Interviewer: We start from a 70-residue minibinder against ATP synthase subunit delta.

The target is: MAELLTLARPYAKAAFAYASEQGATDNWSTALQVLSAAVQDEAFSAYLNRPELTPSEQVELFAKILGEDQSQAVSNFLTLLADNDRLILLPEIAEEYEELKSQNNNVVDVVIESAFPLSAEQEQLLKTALEKRYNSSVTISVEVKPALIAGVVIRAGDQVIDDSALNKLEKMRTRLLA

The starting design is: SSRFEAVRREALAAFERLFADDPAIARRFREEFLALYDEIMARGLETPETEQRLREIIESARVYHKLRRP

Predicted starting complex, target first:
Amino acid sequence: MAELLTLARPYAKAAFAYASEQGATDNWSTALQVLSAAVQDEAFSAYLNRPELTPSEQVELFAKILGEDQSQAVSNFLTLLADNDRLILLPEIAEEYEELKSQNNNVVDVVIESAFPLSAEQEQLLKTALEKRYNSSVTISVEVKPALIAGVVIRAGDQVIDDSALNKLEKMRTRLLA
Amino acid sequence: SSRFEAVRREALAAFERLFADDPAIARRFREEFLALYDEIMARGLETPETEQRLREIIESARVYHKLRRP
């Protein structure tokens, strides 16, 4: 048990980091729960472990179960596990993923819609200001939308954006439009 | 110790190499690694278990890299 969790932990961490960057932590949670259940199903597991199946064929079986929950990133994840004979770790990966998700419940996911790309310096200034205001870790994603009239729109998932953070962003918006 | 310093050098080199085209991601992994590394060194907690935790960050970066770029 401890050995399996140790091997599973890097995969769970990487999946969570990727899902967090994409704003897809709930989608990945659902996918991993389905995959974990499939690997634990006696009939599916017996079929999955047939020696004539290639890693690609194993991934295809999971794709059929996932249906709409399938994505290129989830497929890449499954391929990586299959190529390393680590599909058996999926229950431990799912468990560790949920633990990471629970530990990060106070992380504020912020999507910034901007008329122009932000520089790394601009992103860091924004991140620092938001982290200070929310007293929390902030994950920033930038979407460039040239049609924006205002230049910058900030969406913080289901979190309320503070007025002072908004004022700082308004000042940055002015510099970007000048 | 020199063992932990070698792990540090390995990690920083790996993050730079894996994410040369995306410095923000390299910084994120580097910051995570150094936060743990600095705590271990400051508290004198150099053990096989803490080394494993540092190496898990390196391995997670490699997996993350493959997730983004099949």

How does it sit?

Designer: Mostly along its third helix. Binder Val63, Tyr64 and Leu67 cover a hydrophobic, helical patch that includes target Tyr11, Ala14, Tyr18, Trp28, Phe77 and Leu80. Binder Glu32, Glu56 and Arg68 form salt bridges with target Lys13, Arg9 and Glu21, respectively. All structures and outcomes here are computed predictions, untested by experiment.

Interviewer: Binder Leu67 rests against target Tyr18, Trp28 and Phe77. Can I order L67I without worrying about losing binding?

Designer: Yes, predicted binding improves greatly, and this mutant becomes the reference, the design we build on and compare against. Ile67 keeps those contacts, adds target Ala14 and Ala73, and makes a backbone hydrogen bond to target Asn76. Binder Arg28 also gains a salt bridge with target Glu21. Isoleucine branches closer to the backbone than leucine, a shape that probably fits this aromatic pocket better.

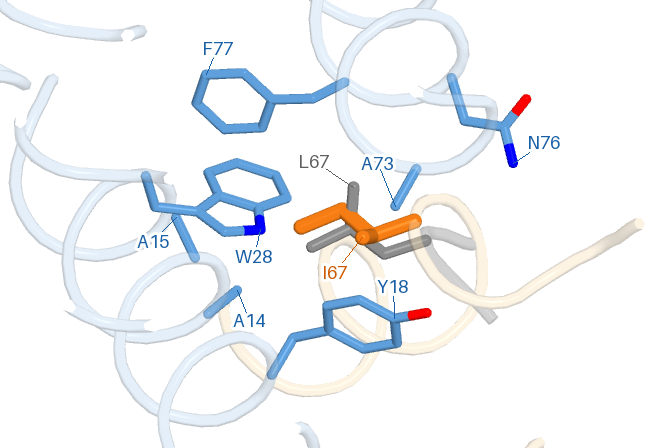
L67I near target Tyr18, Trp28 and Phe77, with the old side chain gray, the new one orange and target residues blue. The close-ups each come from a single predicted structure, whose polar contacts are dashed; the description keeps to bonds found in a majority of the models.

Interviewer: Binder Val63 now touches target Tyr11, Ala14, Phe77 and Leu80. What happens to binding if we go with V63I?

Designer: It is predicted to improve, so this is the new reference. Ile63 trades target Phe77 for Pro10, while binder Ile25 and Arg28 settle against target Glu21 and Ala17, respectively. The extra carbon may let the side chain cover this nonpolar surface more fully.

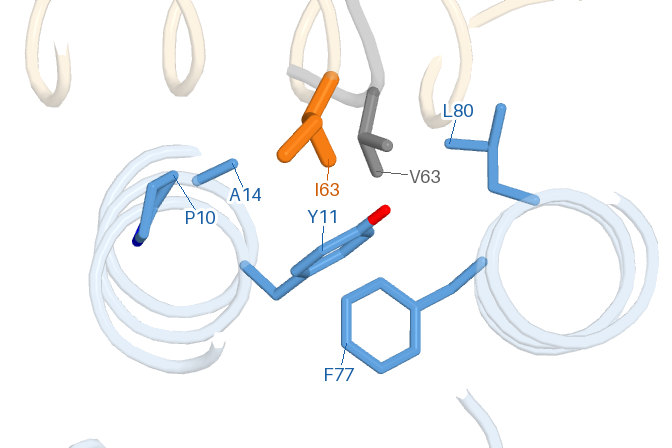
V63I among target Pro10, Tyr11, Ala14, Phe77 and Leu80.

Interviewer: So binder Ile63 meets target Pro10, Tyr11, Ala14 and Leu80. How would I63L change the binder's engagement with the target?

Designer: Modelled engagement is about the same, and the reference keeps Ile63. Leucine retains only target Pro10 and Tyr11, which suggests that a similarly sized hydrophobic group reaching those residues is enough.

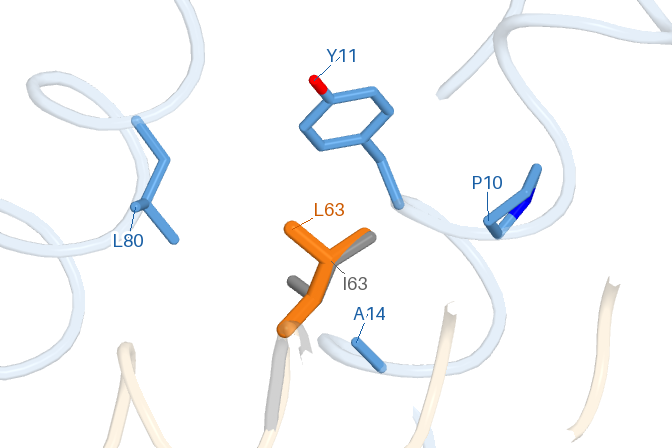
I63L near target Pro10, Tyr11, Ala14 and Leu80, with the old binder laid onto the new pose.

Interviewer: Binder Glu32 pairs with target Lys13. Which direction does the affinity move with E32D?

Designer: Predicted affinity stays roughly put, as does the reference. The shorter aspartate has no lasting contact with the target, so that salt bridge probably contributes little.

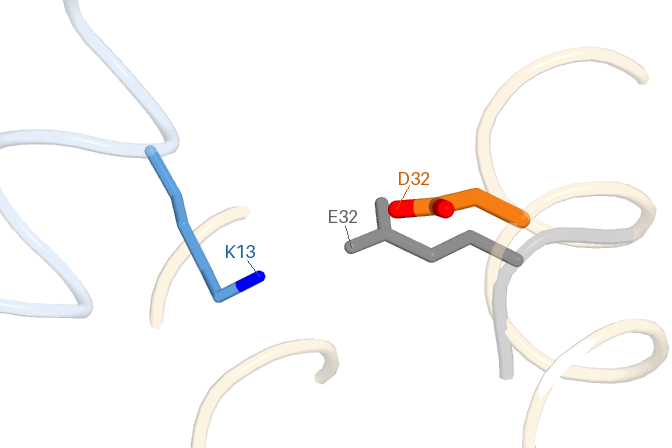
E32D beside target Lys13.

Interviewer: Binder Ser60 lies against target Pro10, Lys13 and Ala14. Is S60L expected to increase affinity?

Designer: No, a large decrease is expected, so serine stays. Leu60 touches only target Lys13. Binder Ile25 and Arg28 lose their packing against the target, and Glu32 loses its salt bridge. Leucine is probably too bulky where the helices approach closely, and may push the binder's second helix away.

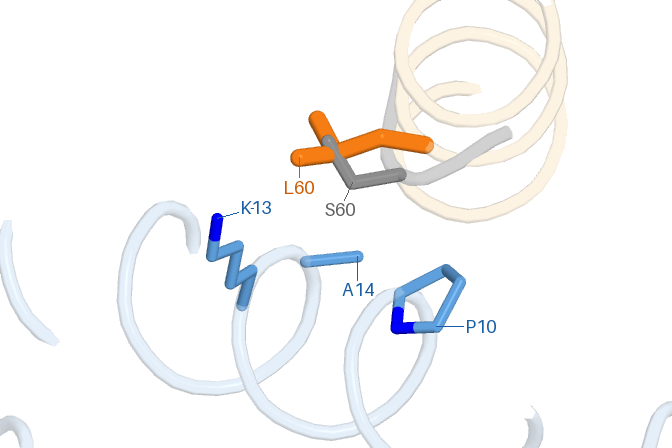
S60L with target Pro10, Lys13 and Ala14.

Interviewer: Binder Arg43, on the second helix, has no consistent target partner. Can I order R43E without losing binding?

Designer: Yes, binding is predicted to hold about steady, and the reference is unchanged. Glutamate finds no partner either, which likely explains why reversing the charge matters so little.

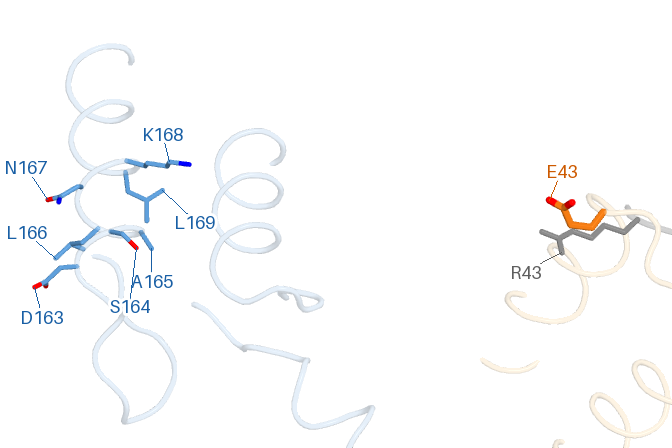
R43E with the target stretch from Asp163 to Leu169.

Interviewer: Back to binder Ile63, on target Pro10, Tyr11, Ala14 and Leu80. What happens if we go with I63R?

Designer: Predicted binding gets much weaker, and Ile63 stays. The mutant cannot be placed reliably on the target, so I can't describe new contacts. A plausible cause is the cost of burying a charge among nonpolar side chains.

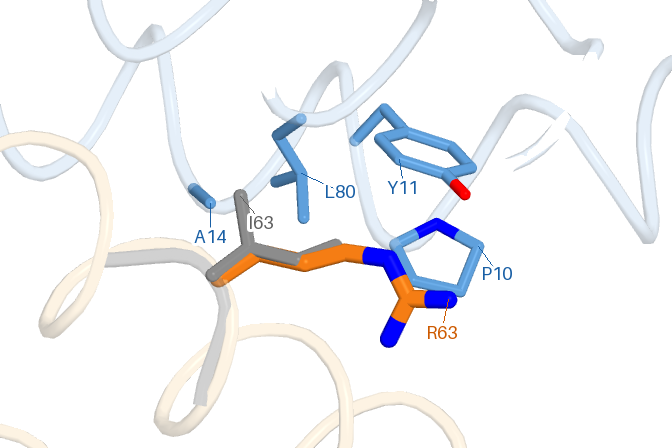
I63R with target Pro10, Tyr11, Ala14 and Leu80.

Interviewer: In the reference, Ser2 on the first helix has no regular contact, Lys66 leans on target Leu80, and Arg68 on target Tyr18. How would S2R+K66H+R68Q change engagement?

Designer: It strengthens modelled engagement, and all three changes enter the reference. Arg2 remains unengaged and Gln68 still touches target Tyr18. His66 keeps target Leu80, and also packs against target Asn76 and hydrogen bonds to its backbone. Those added contacts could explain the gain, but the changes come together, so none can take the credit alone.

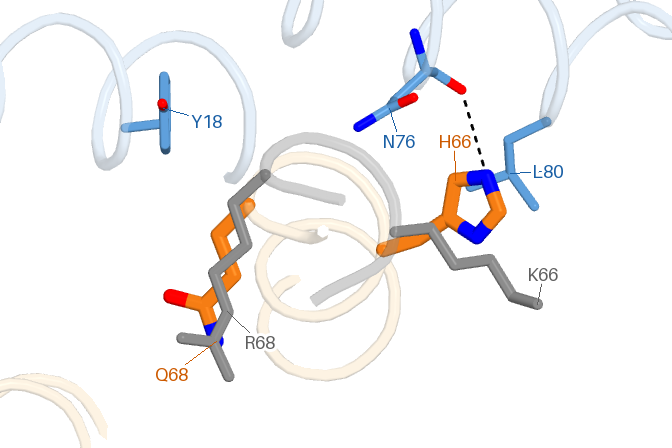
K66H+R68Q with target Tyr18, Asn76 and Leu80.

Interviewer: Binder Arg69, in the loop after the third helix, makes a backbone hydrogen bond to target Asn76. Which way does affinity move with R69L?

Designer: Essentially nowhere in the predictions, so Arg69 remains. Leu69 makes the same bond, and because it comes from the backbone, the side chain probably matters little.

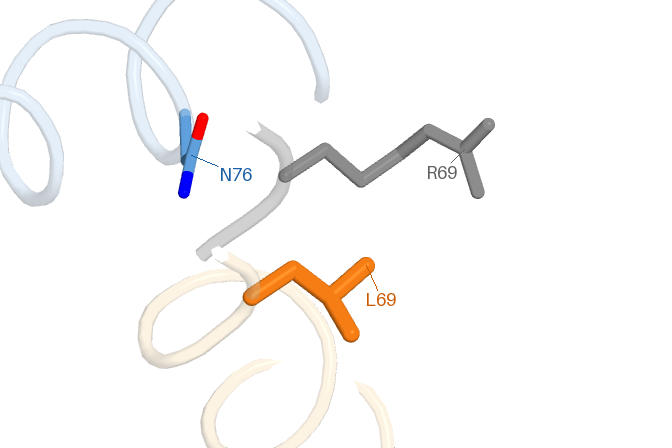
R69L beside target Asn76.

Interviewer: Binder Arg43 still has no stable hold on the target. Is R43A expected to increase affinity?

Designer: No, little change is expected, and the reference stands. Alanine makes no lasting contact either, so trimming the side chain seems to remove nothing the interface uses.

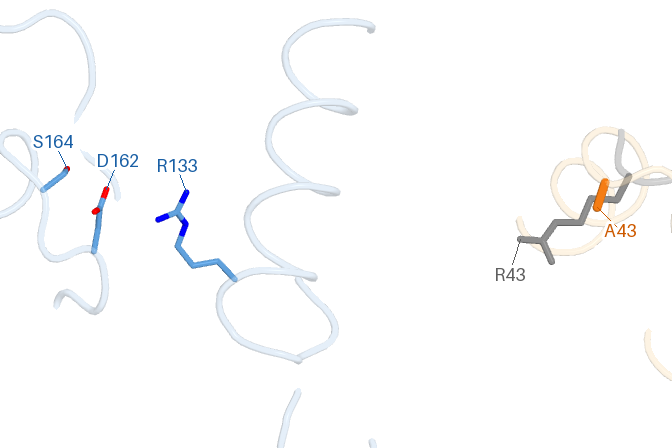
R43A with target Arg133, Asp162 and Ser164.

Interviewer: At that same unengaged arginine, can I order R43N without worrying about binding?

Designer: Yes, predicted binding is about level, and the reference keeps Arg43. Asparagine also lacks a steady partner, consistent with a position outside the interface.

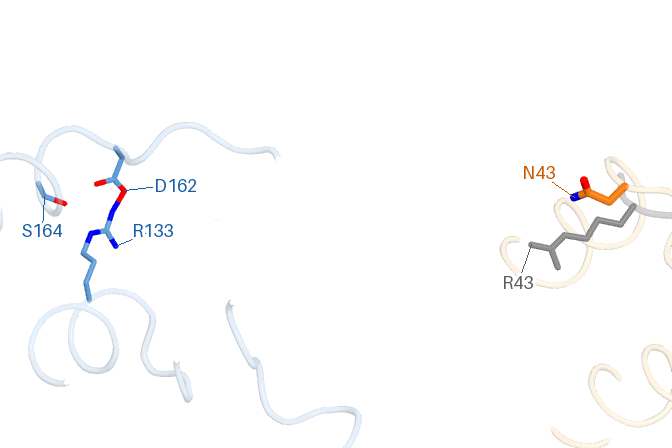
R43N with target Arg133, Asp162 and Ser164.

Interviewer: Binder Arg53 sits against the like-charged target Arg9. Binder Ile67 fills the pocket around target Tyr18, Trp28 and Phe77, and both it and Arg69 bond through their backbones to target Asn76. What happens with R53L+I67N+R69F?

Designer: Computed binding gets far weaker, and none of these changes is kept. No trustworthy bound arrangement emerges. Polar asparagine in the aromatic pocket is a reasonable suspect, but this mutant cannot separate its effect from the other two.

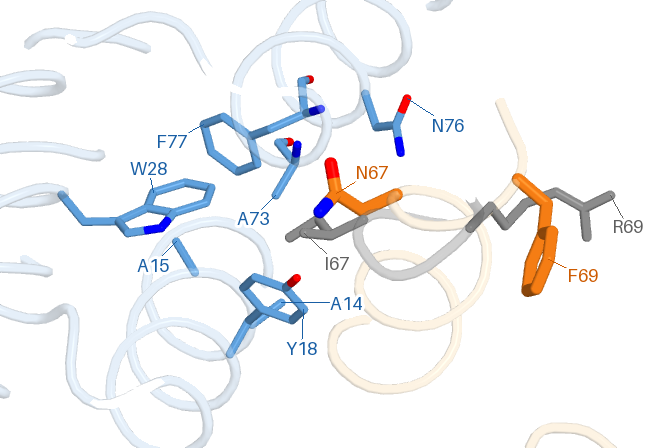
I67N+R69F near target Tyr18, Trp28, Asn76 and Phe77, with the mutant laid onto the earlier design's pose.

Interviewer: How would I63Y change engagement, given binder Ile63's contacts with target Pro10, Tyr11, Ala14 and Leu80?

Designer: It leaves predicted engagement roughly unchanged, so Ile63 stays. Tyr63 loses target Ala14, keeps the others and adds a hydrogen bond to target Tyr11. Meanwhile, binder His66 loses its bond and packing with target Asn76. There seems to be room for a ring, with gains and losses perhaps cancelling.

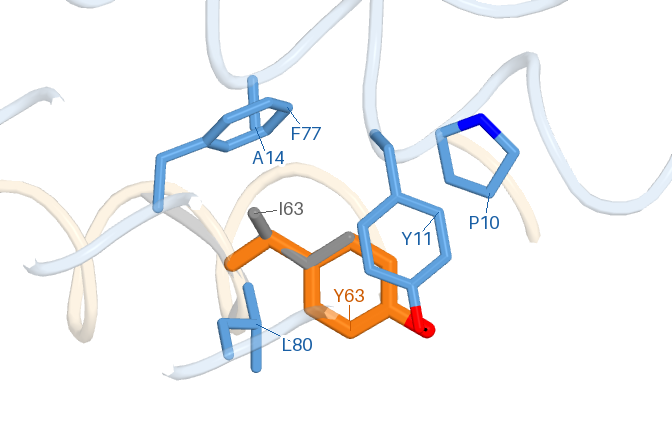
I63Y among target Pro10, Tyr11, Ala14, Phe77 and Leu80.

Interviewer: Binder Glu56 lies against target Arg9 and Pro10, forming a salt bridge with the arginine. Which direction does affinity move with E56K?

Designer: Downward, as predicted for this mutant, so Glu56 is retained. Lys56 touches only target Pro10. Elsewhere, binder Glu59 gains a salt bridge with target Arg86, and binder Ser60 swaps its contact with target Ala14 for a hydrogen bond to the Pro10 backbone. Binder Arg53 also no longer holds its charge near target Arg9. Apparently these adjustments don't make up for replacing Arg9's acidic partner with a positive charge.

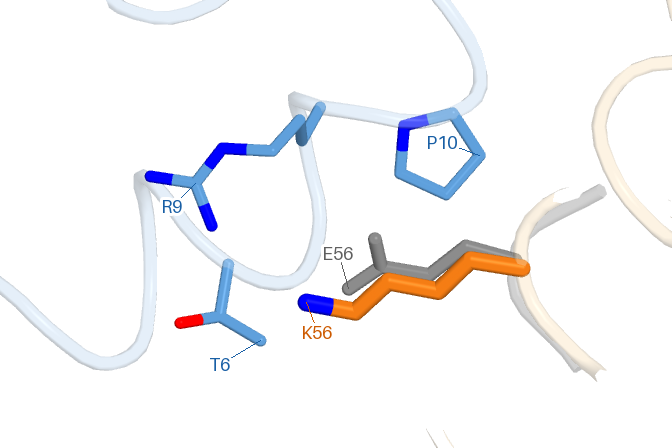
E56K with target Thr6, Arg9 and Pro10.

Interviewer: Binder Arg43 is unengaged, Glu56 pairs with target Arg9, and Ile63 covers the patch around target Tyr11. Is R43A+E56R+I63N expected to increase affinity?

Designer: No, a large decrease is expected, and the reference stands. The mutant's placement is too uncertain to assign contacts. R43A is about neutral alone, so suspicion falls on a positive charge facing target Arg9, a small polar residue on the hydrophobic patch, or both.

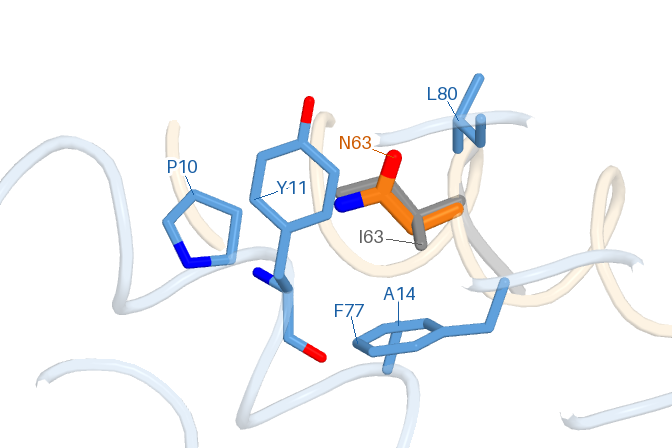
I63N near target Pro10, Tyr11, Ala14 and Leu80, with the mutant laid onto the earlier design's pose.

Interviewer: Which design ranks best overall?

Designer: The one carrying S2R+V63I+K66H+L67I+R68Q. It is predicted to bind far better than the start, with a confidently modelled interface.

Its sequence is: SRRFEAVRREALAAFERLFADDPAIARRFREEFLALYDEIMARGLETPETEQRLREIIESARIYHHIQRP

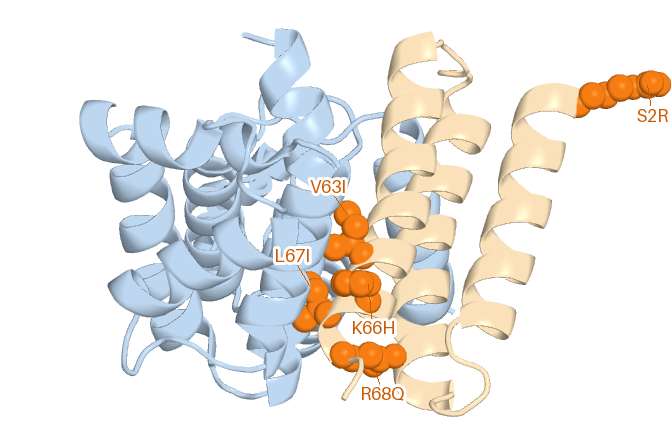
The whole final complex, with the target pale blue, the binder pale orange and side chains that differ from the start as orange spheres.

Interviewer: What does this target want from a binder?

Designer: The predictions favor a helix that lays well-fitting hydrophobic side chains on the target's nonpolar patch. At binder position 67, that means isoleucine over leucine, against target Tyr18, Trp28 and Phe77. Position 63 favors a largely nonpolar residue bigger than valine, with isoleucine, leucine and tyrosine about equal.

Around that core, they favor a small residue such as serine at 60 and glutamate at 56, opposite target Arg9. Binder His66, reaching target Asn76 and Leu80, is favored as part of a set with Arg2 and Gln68. Binder positions 32, 43 and 69 tolerate the single changes discussed.

They argue against bulk at 60, a positive charge at 56 and arginine at 63. Asparagine at 63 or 67 also looks risky, though that evidence comes only from combined changes.